How does a binder hold on to a surface where charged, polar and greasy side chains lie close together? This site on a sulfotransferase family protein from Mameliella mixes lysine, arginine and acidic residues with histidines, leucines and tyrosines, spread over strands, helices and loops. Covering the nonpolar parts can be favorable, but a charge that loses its surrounding water generally needs a partner in return.

The target sequence is: MKPRFFQVGFNRCGTTSIADMLERQGLTAVHHSYLRDGEKRNIALTIADNLEQGRPPLDGMDDIDAFTDVEYTSEERIVEGYKHFREIAAAYPEMKFILNIRKRDDWIKSRLGFANYPERYAACYGLTREQVIEKWERDWDTHLAAVRAEIPAERLLIMDIDAPDPEAVNAFFDFDAGSAFRRRNKSINGPLAKWAQKALPKGLVKAVPNRWKNYLKDF

The binder is a nanobody (VHH), and it starts as: ELQLVESGGGLVQAGGSLTVSCAASGDTSRLNDMGWSRQAPGKERELVAEIDGEGRTIYADTVKGRFTISRDNAKNTLYLQMNSLKPEDTAMYYCAAATKPDSLEYDHWGQGTQVTVSG

Structure prediction before any mutation:
Amino acid sequence: MKPRFFQVGFNRCGTTSIADMLERQGLTAVHHSYLRDGEKRNIALTIADNLEQGRPPLDGMDDIDAFTDVEYTSEERIVEGYKHFREIAAAYPEMKFILNIRKRDDWIKSRLGFANYPERYAACYGLTREQVIEKWERDWDTHLAAVRAEIPAERLLIMDIDAPDPEAVNAFFDFDAGSAFRRRNKSINGPLAKWAQKALPKGLVKAVPNRWKNYLKDF
Amino acid sequence: ELQLVESGGGLVQAGGSLTVSCAASGDTSRLNDMGWSRQAPGKERELVAEIDGEGRTIYADTVKGRFTISRDNAKNTLYLQMNSLKPEDTAMYYCAAATKPDSLEYDHWGQGTQVTVSG
Repeated sequence: MKPRFFQVGFNRCGTTSIADMLERQGLTAVHHSYLRDGEKRNIALTIADNLEQGRPPLDGMDDIDAFTDVEYTSEERIVEGYKHFREIAAAYPEMKFILNIRKRDDWIKSRLGFANYPERYAACYGLTREQVIEKWERDWDTHLAAVRAEIPAERLLIMDIDAPDPEAVNAFFDFDAGSAFRRRNKSINGPLAKWAQKALPKGLVKAVPNRWKNYLKDF
Repeated sequence: ELQLVESGGGLVQAGGSLTVSCAASGDTSRLNDMGWSRQAPGKERELVAEIDGEGRTIYADTVKGRFTISRDNAKNTLYLQMNSLKPEDTAMYYCAAATKPDSLEYDHWGQGTQVTVSG
């Protein structure tokens, strides 16, 4: 059985590079949304629907090995799928978790500049822009603390884009070397090392047109 | 009111290539996710490729590796480069756009451009 990974970090913390890295290792990785039966579906909404119906959280997604950017945000509904890590951890004992982080203030700034993300949160929760920022600060602190306290260290990789640690990343995947995950794949070492060395530039560049050429480095 | 107009369809031989384009005009300030759907005679419309406002792309398995979606935000134009075309790719190709961020539903559609793959 291929190893399975679930990103438990917030969006806007470098999630695209994680999905690409895992695909290069032969895993089926999805980022935010996927196509099924000719229709677009969202990972976080699928998890929420499963939980509401009493099904395993990832039911219907057995062909997917890695789940990244697990959120849905609209003016009417917000599902922060990464906050369901307890249900995921309980239902899937083989699941390994990736907590992608960055400096909190840089994350806040990234969200403030992302489309109309503050307006979506404000509308959905009936909040002012300032209250949205305060909510995000509390969520950041609370969620990161909970993940660190509740996921066993052997199942958790912390990826800080402001302090890259390629050896910790490589060691984490070495623990999974007995599965179909191909540690021997030179592309995983290459792209991951490059990503770790260049993680900071994305904090300075918003989603501008040049992103088309550097999609794996954006976000 | 946002309008989407496709162009570039036509007849092409199997194994050939073709690019279809979609020009967005009118109120483009709320454009978010854009995609290409196709409908062959007697079949349901299916989404084959999508690109969001950040440039992230999704492809149906049937076109992955052969089709490339892209957008030029300065020109408000969406593209679909189709390579290694097969007769099964014959369909009317529709441009679609969502004006709500992270919407799973497209709320604007073009009239379509026909792609016919012979051989």

All structures and binding outcomes here come from a structure prediction model, and none is measured in an experiment. Residues are numbered sequentially along each chain, without an antibody numbering scheme. A script makes each variant from the best design so far, called the incumbent.

In the starting model, the binder's Asp33 and Glu50 form salt bridges with target Lys40, which the binder's Ser103 and Leu104 also touch. Binder Leu47 and Ile58 rest against target Leu35, while binder Glu54, Arg56 and Asp102 pair with target Arg12, Asp69 and Arg120, respectively.

## Tryptophan at 55

What happens on changing the binder's glycine 55 to tryptophan? This CDR2 glycine has no steady contact with the target.

The variant ranks far worse, and the model cannot place it on the target with confidence. Glycine permits backbone shapes that other residues resist, so the loop may depend on that freedom or lack room for a large ring.

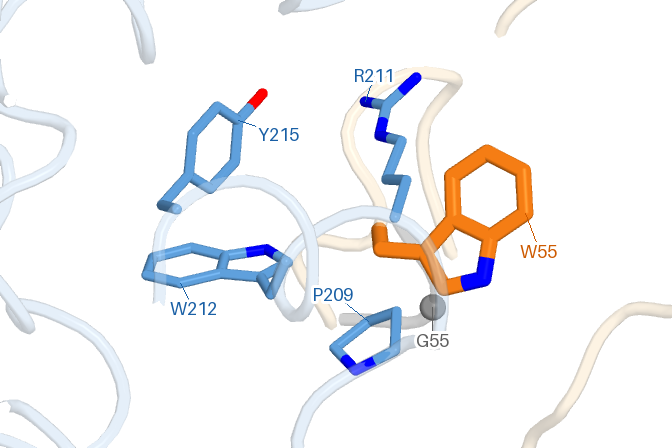
Glycine 55 to tryptophan, with the old residue in gray, the new one in orange, and target Pro209, Arg211, Trp212 and Tyr215 in blue. Only one of the repeated predictions is pictured each time, with dashes for its possible hydrogen bonds; the text counts only contacts that most of the models share.

## Arginine at 103

Serine 103 in CDR3 makes a backbone hydrogen bond to target Lys40. How does changing serine 103 to arginine fare?

Predicted binding is sharply reduced, and no reliable arrangement of the complex emerges. A long, positive side chain is plausibly unwelcome so near the target's lysine.

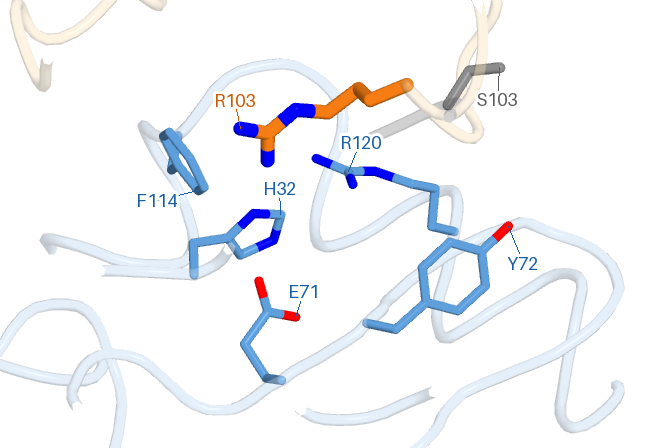
Serine 103 to arginine, shown with target His32, Glu71, Tyr72, Phe114 and Arg120.

## Tyrosine at 33

What follows from changing aspartate 33 to tyrosine in CDR1, where the acid forms a salt bridge with target Lys40?

The change is predicted to be very damaging, and the binder's position becomes uncertain. Tyrosine both removes a charge and adds bulk, and its ring may crowd the lysine.

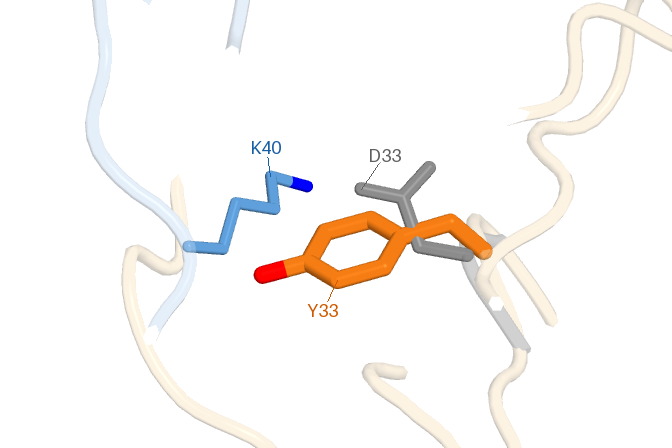
Aspartate 33 to tyrosine beside target Lys40, with the variant laid onto the earlier design's pose.

## Tryptophan at 52

Aspartate 52 in CDR2 makes no lasting contact with the target. What does changing aspartate 52 to tryptophan do?

Predicted binding is essentially unchanged, so the starting design remains the incumbent. The ring lies against target His31 and the binder shifts. Its Arg56 gains a salt bridge with target Asp20, while its Glu54 loses the one with target Arg12. The gains and the loss may roughly cancel.

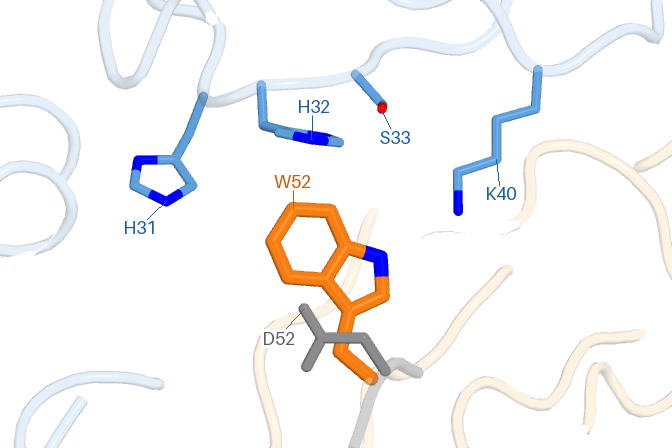
Aspartate 52 to tryptophan, shown with target His31, His32, Ser33 and Lys40.

## Arginine at 53

How does the design respond to changing glycine 53 to arginine, at another CDR2 position with no steady target contact?

This variant comes out ahead in the prediction and becomes the incumbent. Arg53 finds no regular partner on the target either, and binder Asp102 loses its salt bridge with target Arg120. The contacts do not explain the gain.

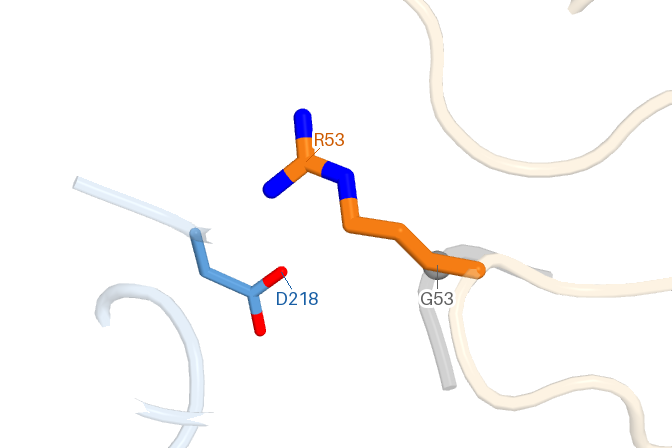
Glycine 53 to arginine, shown with target Asp218.

## Glutamate at 104

Leucine 104 in CDR3 nestles against target Lys40 and Asn42. What comes of changing leucine 104 to glutamate?

The change is expected to reduce affinity greatly, and the model settles on no trustworthy complex. Although an acid could pair with lysine's charged tip, much of a lysine side chain is hydrocarbon. This position probably needs a nonpolar fit, and burying a carboxylate here would be costly.

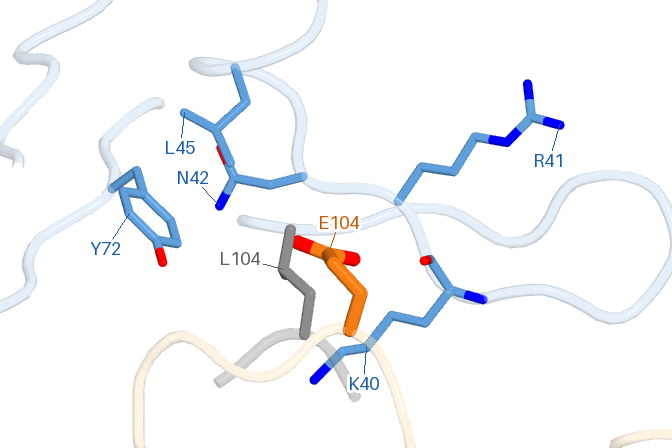
Leucine 104 to glutamate, shown with target Lys40, Arg41, Asn42, Leu45 and Tyr72.

## Serine at 33

What about changing aspartate 33 to serine, which puts a small neutral residue in place of an acid paired with target Lys40?

It is predicted to be tolerated, ranking about level with the incumbent, and is not carried forward. Ser33 only grazes the lysine, while binder Asp102 regains its salt bridge with target Arg120. The charge at 33 appears dispensable, which points to size as the trouble with tyrosine.

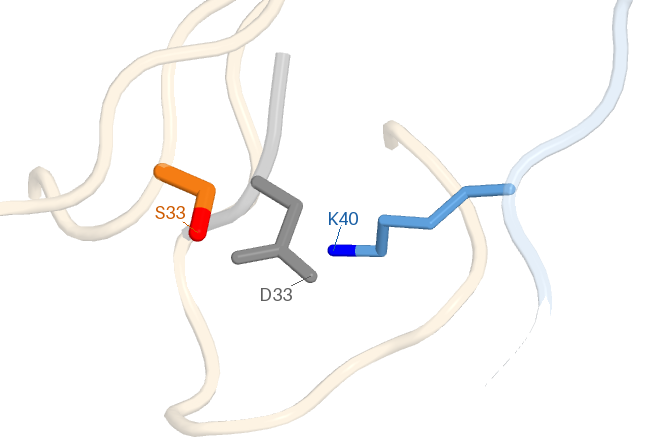
Aspartate 33 to serine, shown with target Lys40.

## Tyrosine at 56

In the incumbent, arginine 56 of CDR2 leans on target His31. How does changing arginine 56 to tyrosine compare?

The variant ranks worse. Tyr56 touches target Thr16 as well as His31, but binder Leu104 loses its contacts with target Lys40 and Asn42. Accommodating the ring in CDR2 may come at the expense of packing in CDR3.

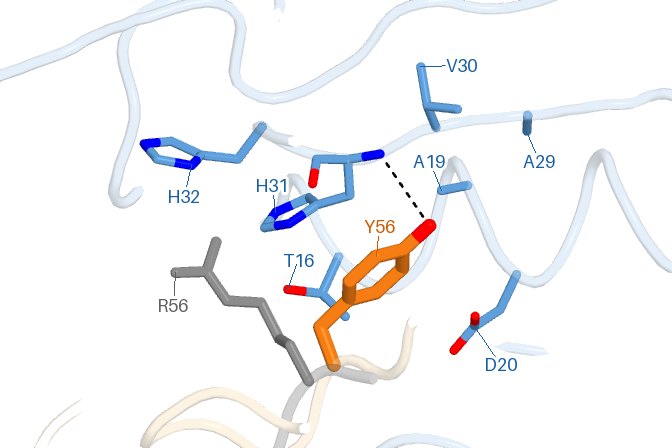
Arginine 56 to tyrosine, with target residues including Thr16, Asp20, His31 and His32.

## Glutamine at 50

Glutamate 50 in CDR2 lies against target Lys40 and forms a salt bridge with it. What is the effect of changing glutamate 50 to glutamine?

The variant comes out far behind in the prediction, with no dependable placement on the target. Glutamine has nearly the same shape but no charge, which suggests that this position's attraction to the lysine matters.

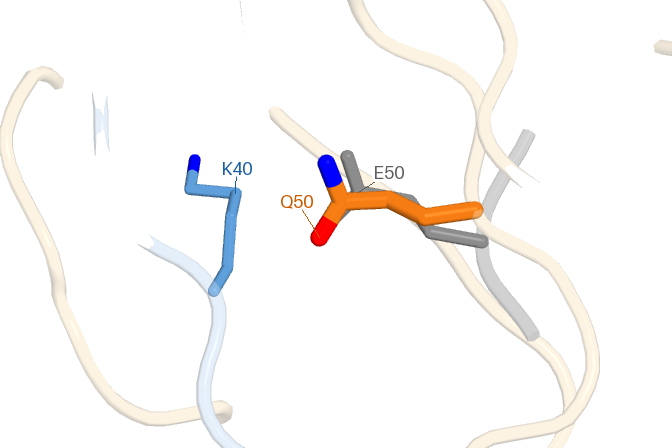
Glutamate 50 to glutamine, shown with target Lys40.

## Tyrosine at 32

Asparagine 32 in CDR1 has no consistent partner on the target. Where does changing asparagine 32 to tyrosine leave the design?

Predicted binding is improved, and the new incumbent carries both Tyr32 and Arg53. The tyrosine makes no steady target contact, so the interface offers no direct explanation. An effect on the binder's own loop shape is possible, but that is conjecture.

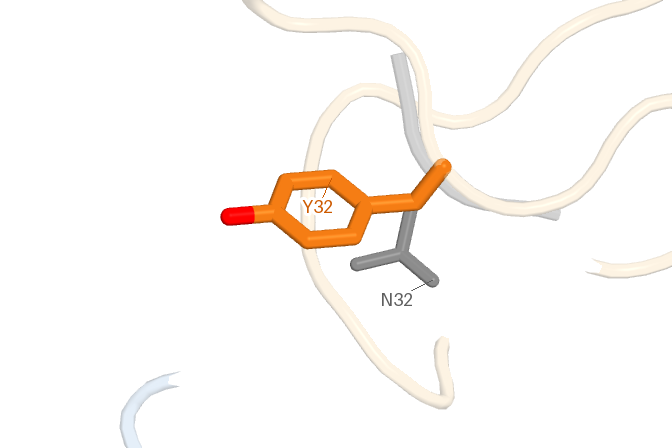
Asparagine 32 to tyrosine, with no target residue near enough to be drawn.

## Methionine at 102

In this incumbent, aspartate 102 of CDR3 again forms a salt bridge with target Arg120. What results from changing aspartate 102 to methionine?

Predicted binding is greatly reduced. Met102 rests against target His32, and the salt bridge is gone. The surroundings are largely polar, so a greasy side chain probably cannot replace the charge pairing or hydrogen bonding that a carboxylate offers.

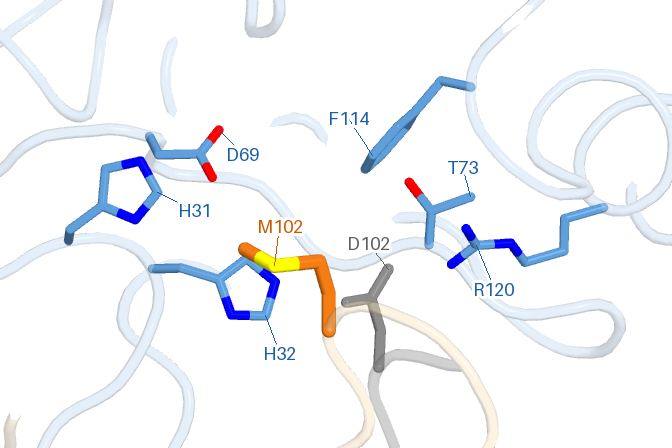
Aspartate 102 to methionine, with target residues including His32, Asp69, Thr73 and Arg120.

## Valine at 104

The binder's leucine 104 now sits against target Lys40, Asn42 and Tyr72. How does changing leucine 104 to valine turn out?

It ranks far worse than the incumbent. Valine only brushes those residues and target Leu45, and binder Ile58 loses contact with target Tyr34. Being nonpolar seems insufficient here, as the shorter side chain probably lacks the reach to fill the space.

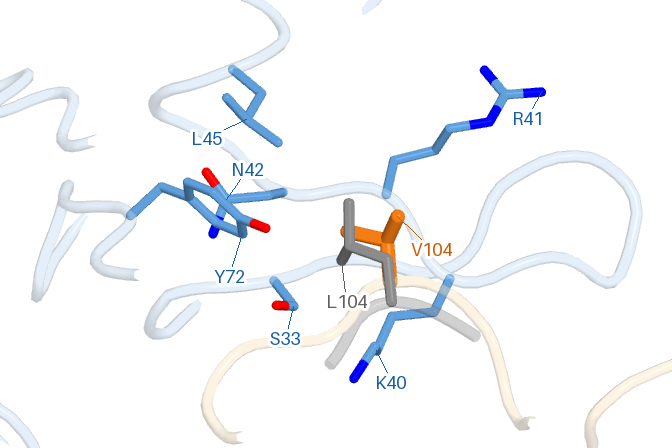
Leucine 104 to valine, with target residues including Lys40, Asn42, Leu45 and Tyr72.

## Glutamate at 102

What if the binder acid paired with target Arg120 is lengthened, by changing aspartate 102 to glutamate?

Predicted binding is about the same, and the incumbent keeps its aspartate. In place of the salt bridge, Glu102 hydrogen bonds to target His32 and to the backbone of target Thr73, and makes a backbone hydrogen bond with target Tyr72. It also lies against Tyr72 and Thr73, close to the like charge of target Glu71. These polar contacts may make up for the lost pairing in a way that methionine cannot.

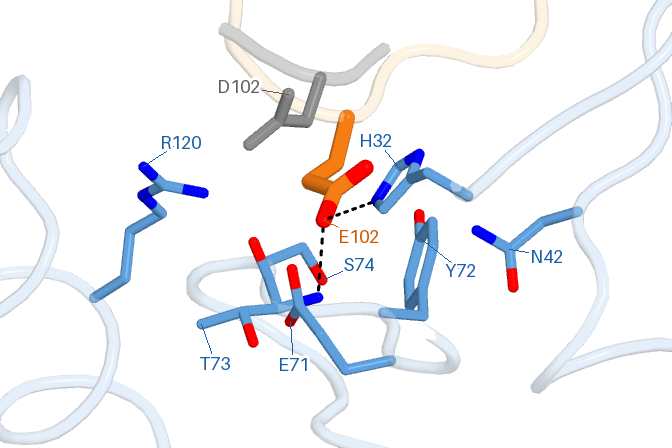
Aspartate 102 to glutamate, with target residues including His32, Glu71, Tyr72, Thr73 and Arg120.

## Tryptophan at 33

The binder's aspartate 33 still pairs with target Lys40. What does the model make of changing aspartate 33 to tryptophan?

The change is expected to reduce affinity severely, and the binder has no well-defined seat on the target. With serine tolerated and both aromatic residues faring badly, limited room is the likeliest explanation.

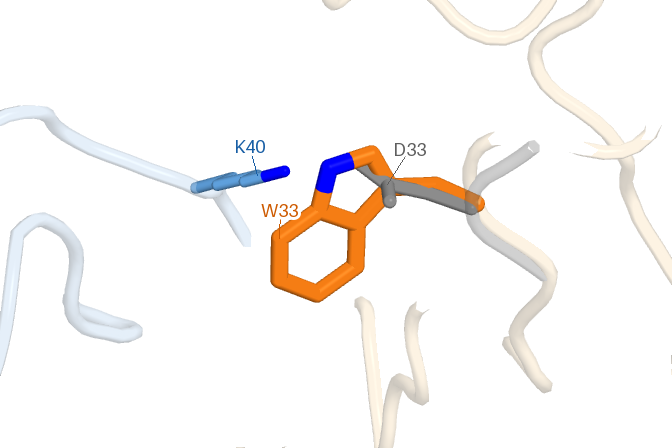
Aspartate 33 to tryptophan beside target Lys40, with the variant laid onto the earlier design's pose.

## Tyrosine at 54

Glutamate 54 in CDR2 touches target Arg12 and Phe114 in the starting design, but has no steady contact in the incumbent. What happens on changing glutamate 54 to tyrosine?

This variant falls far behind in the prediction and cannot be positioned reliably. No lost contact of Glu54 accounts for that, although the acid might influence the loop's shape or charge balance.

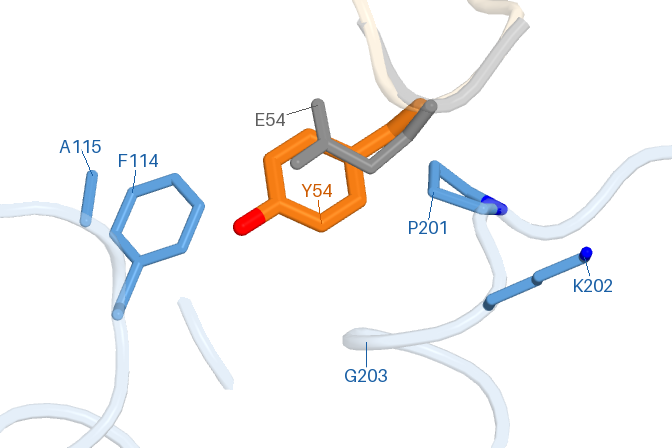
Glutamate 54 to tyrosine, laid onto the earlier design's pose, with target residues including Phe114, Ala115 and Lys202.

## Tyrosine at 56 alongside Tyr32

With Tyr32 in the binder, arginine 56 hydrogen bonds to target Thr16 and rests on target His31. How does changing arginine 56 to tyrosine fare in this setting?

It is predicted to be very damaging. Tyr56 contacts both residues and hydrogen bonds to the backbone of His31, but the binder shifts. Its Ile58 parts from target Tyr34, and its Leu104 from target Lys40. In both settings, the tyrosine's local contacts seem to cost more useful packing elsewhere.

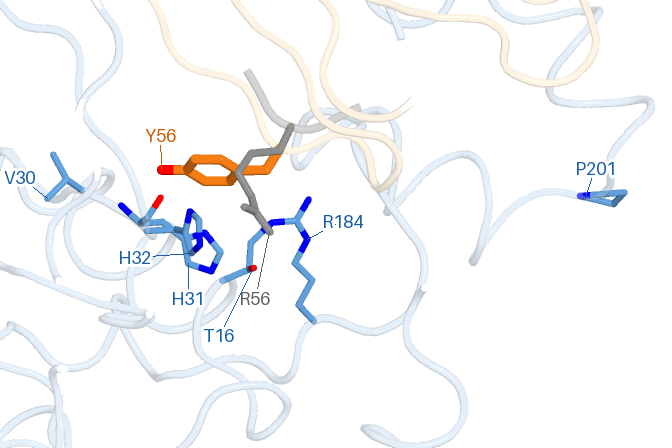
Arginine 56 to tyrosine, with target residues including Thr16, Val30, His31 and His32.

## Serine at 50

What comes of changing glutamate 50 to serine, given that this binder acid both presses against target Lys40 and pairs with its charge?

Predicted binding is reduced. Ser50 scarcely reaches the lysine, though framework Leu47 gains a contact with it. Both neutral replacements lose ground, which supports a role for the charge. The added contact may soften the loss here, but serine and glutamine are judged against different incumbents.

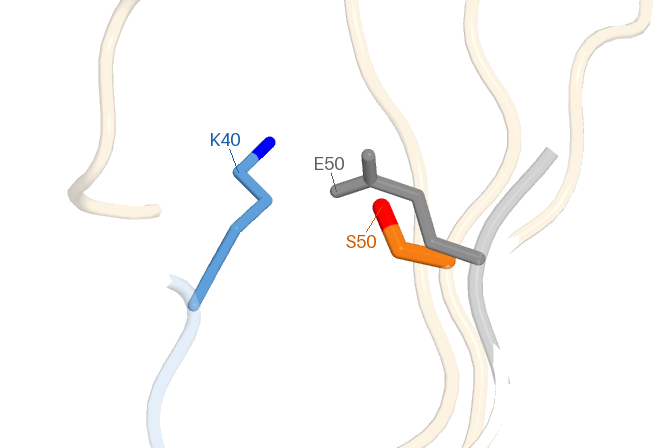
Glutamate 50 to serine, shown with target Lys40.

## Tryptophan at 104

How does changing leucine 104 to tryptophan play out, where the binder meets target Lys40, Asn42 and Tyr72?

The variant ranks much worse, and the model finds no convincing way to seat it. The double ring is probably too large for the space that leucine occupies.

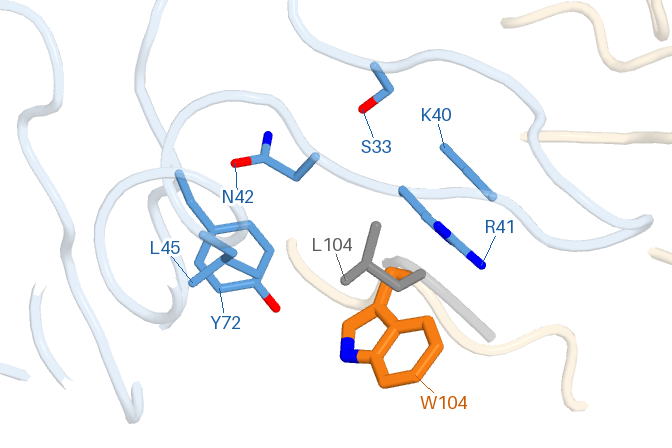
Leucine 104 to tryptophan, laid onto the earlier design's pose, with target residues including Lys40, Asn42, Leu45 and Tyr72.

## The resulting design

Which design stands highest overall? It is the one that combines glycine 53 to arginine with asparagine 32 to tyrosine.

Its sequence is: ELQLVESGGGLVQAGGSLTVSCAASGDTSRLYDMGWSRQAPGKERELVAEIDREGRTIYADTVKGRFTISRDNAKNTLYLQMNSLKPEDTAMYYCAAATKPDSLEYDHWGQGTQVTVSG

It ranks far better than the start in predicted binding, and its modelled interface is moderately confident. Neither new side chain touches the target steadily, so the reason for their benefit remains open.

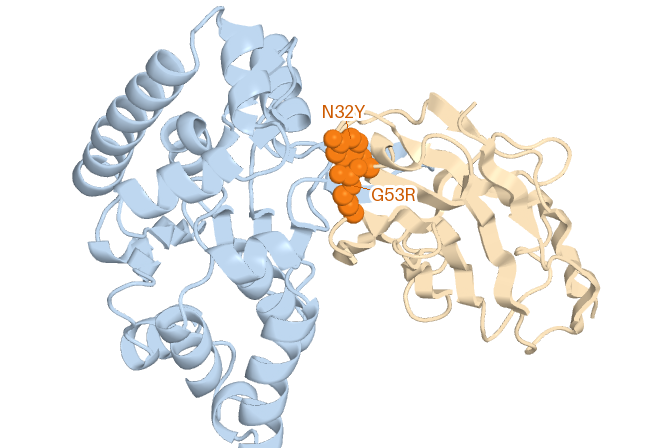
The whole final complex, with the target in pale blue, the binder in pale orange, and binder Tyr32 and Arg53 as orange spheres.

## What the predictions favor

What does this target want from a binder? The predictions favor an interface built around target Lys40, with an acid at binder position 50 to meet its charge and a leucine at 104 to fit against it and target Asn42 and Tyr72. Binder Ser103 adds a backbone hydrogen bond, and position 33 does best with a small residue, either aspartate or serine.

Around that center, they favor an acid of either length at binder position 102, arginine at 56 against target Thr16 and His31, and the retention of binder Tyr32 and Arg53. Binder Leu47 and Ile58 cover target Leu35, Pro101 meets target Arg120, and framework Lys64 pairs with target Glu23, although no variant tests these positions.

The predictions argue against neutralizing binder position 50, placing aromatic rings at 33, 54, 55 or 56, and introducing methionine at 102 or arginine at 103. At 104, the shorter, larger and charged replacements all rank far below leucine.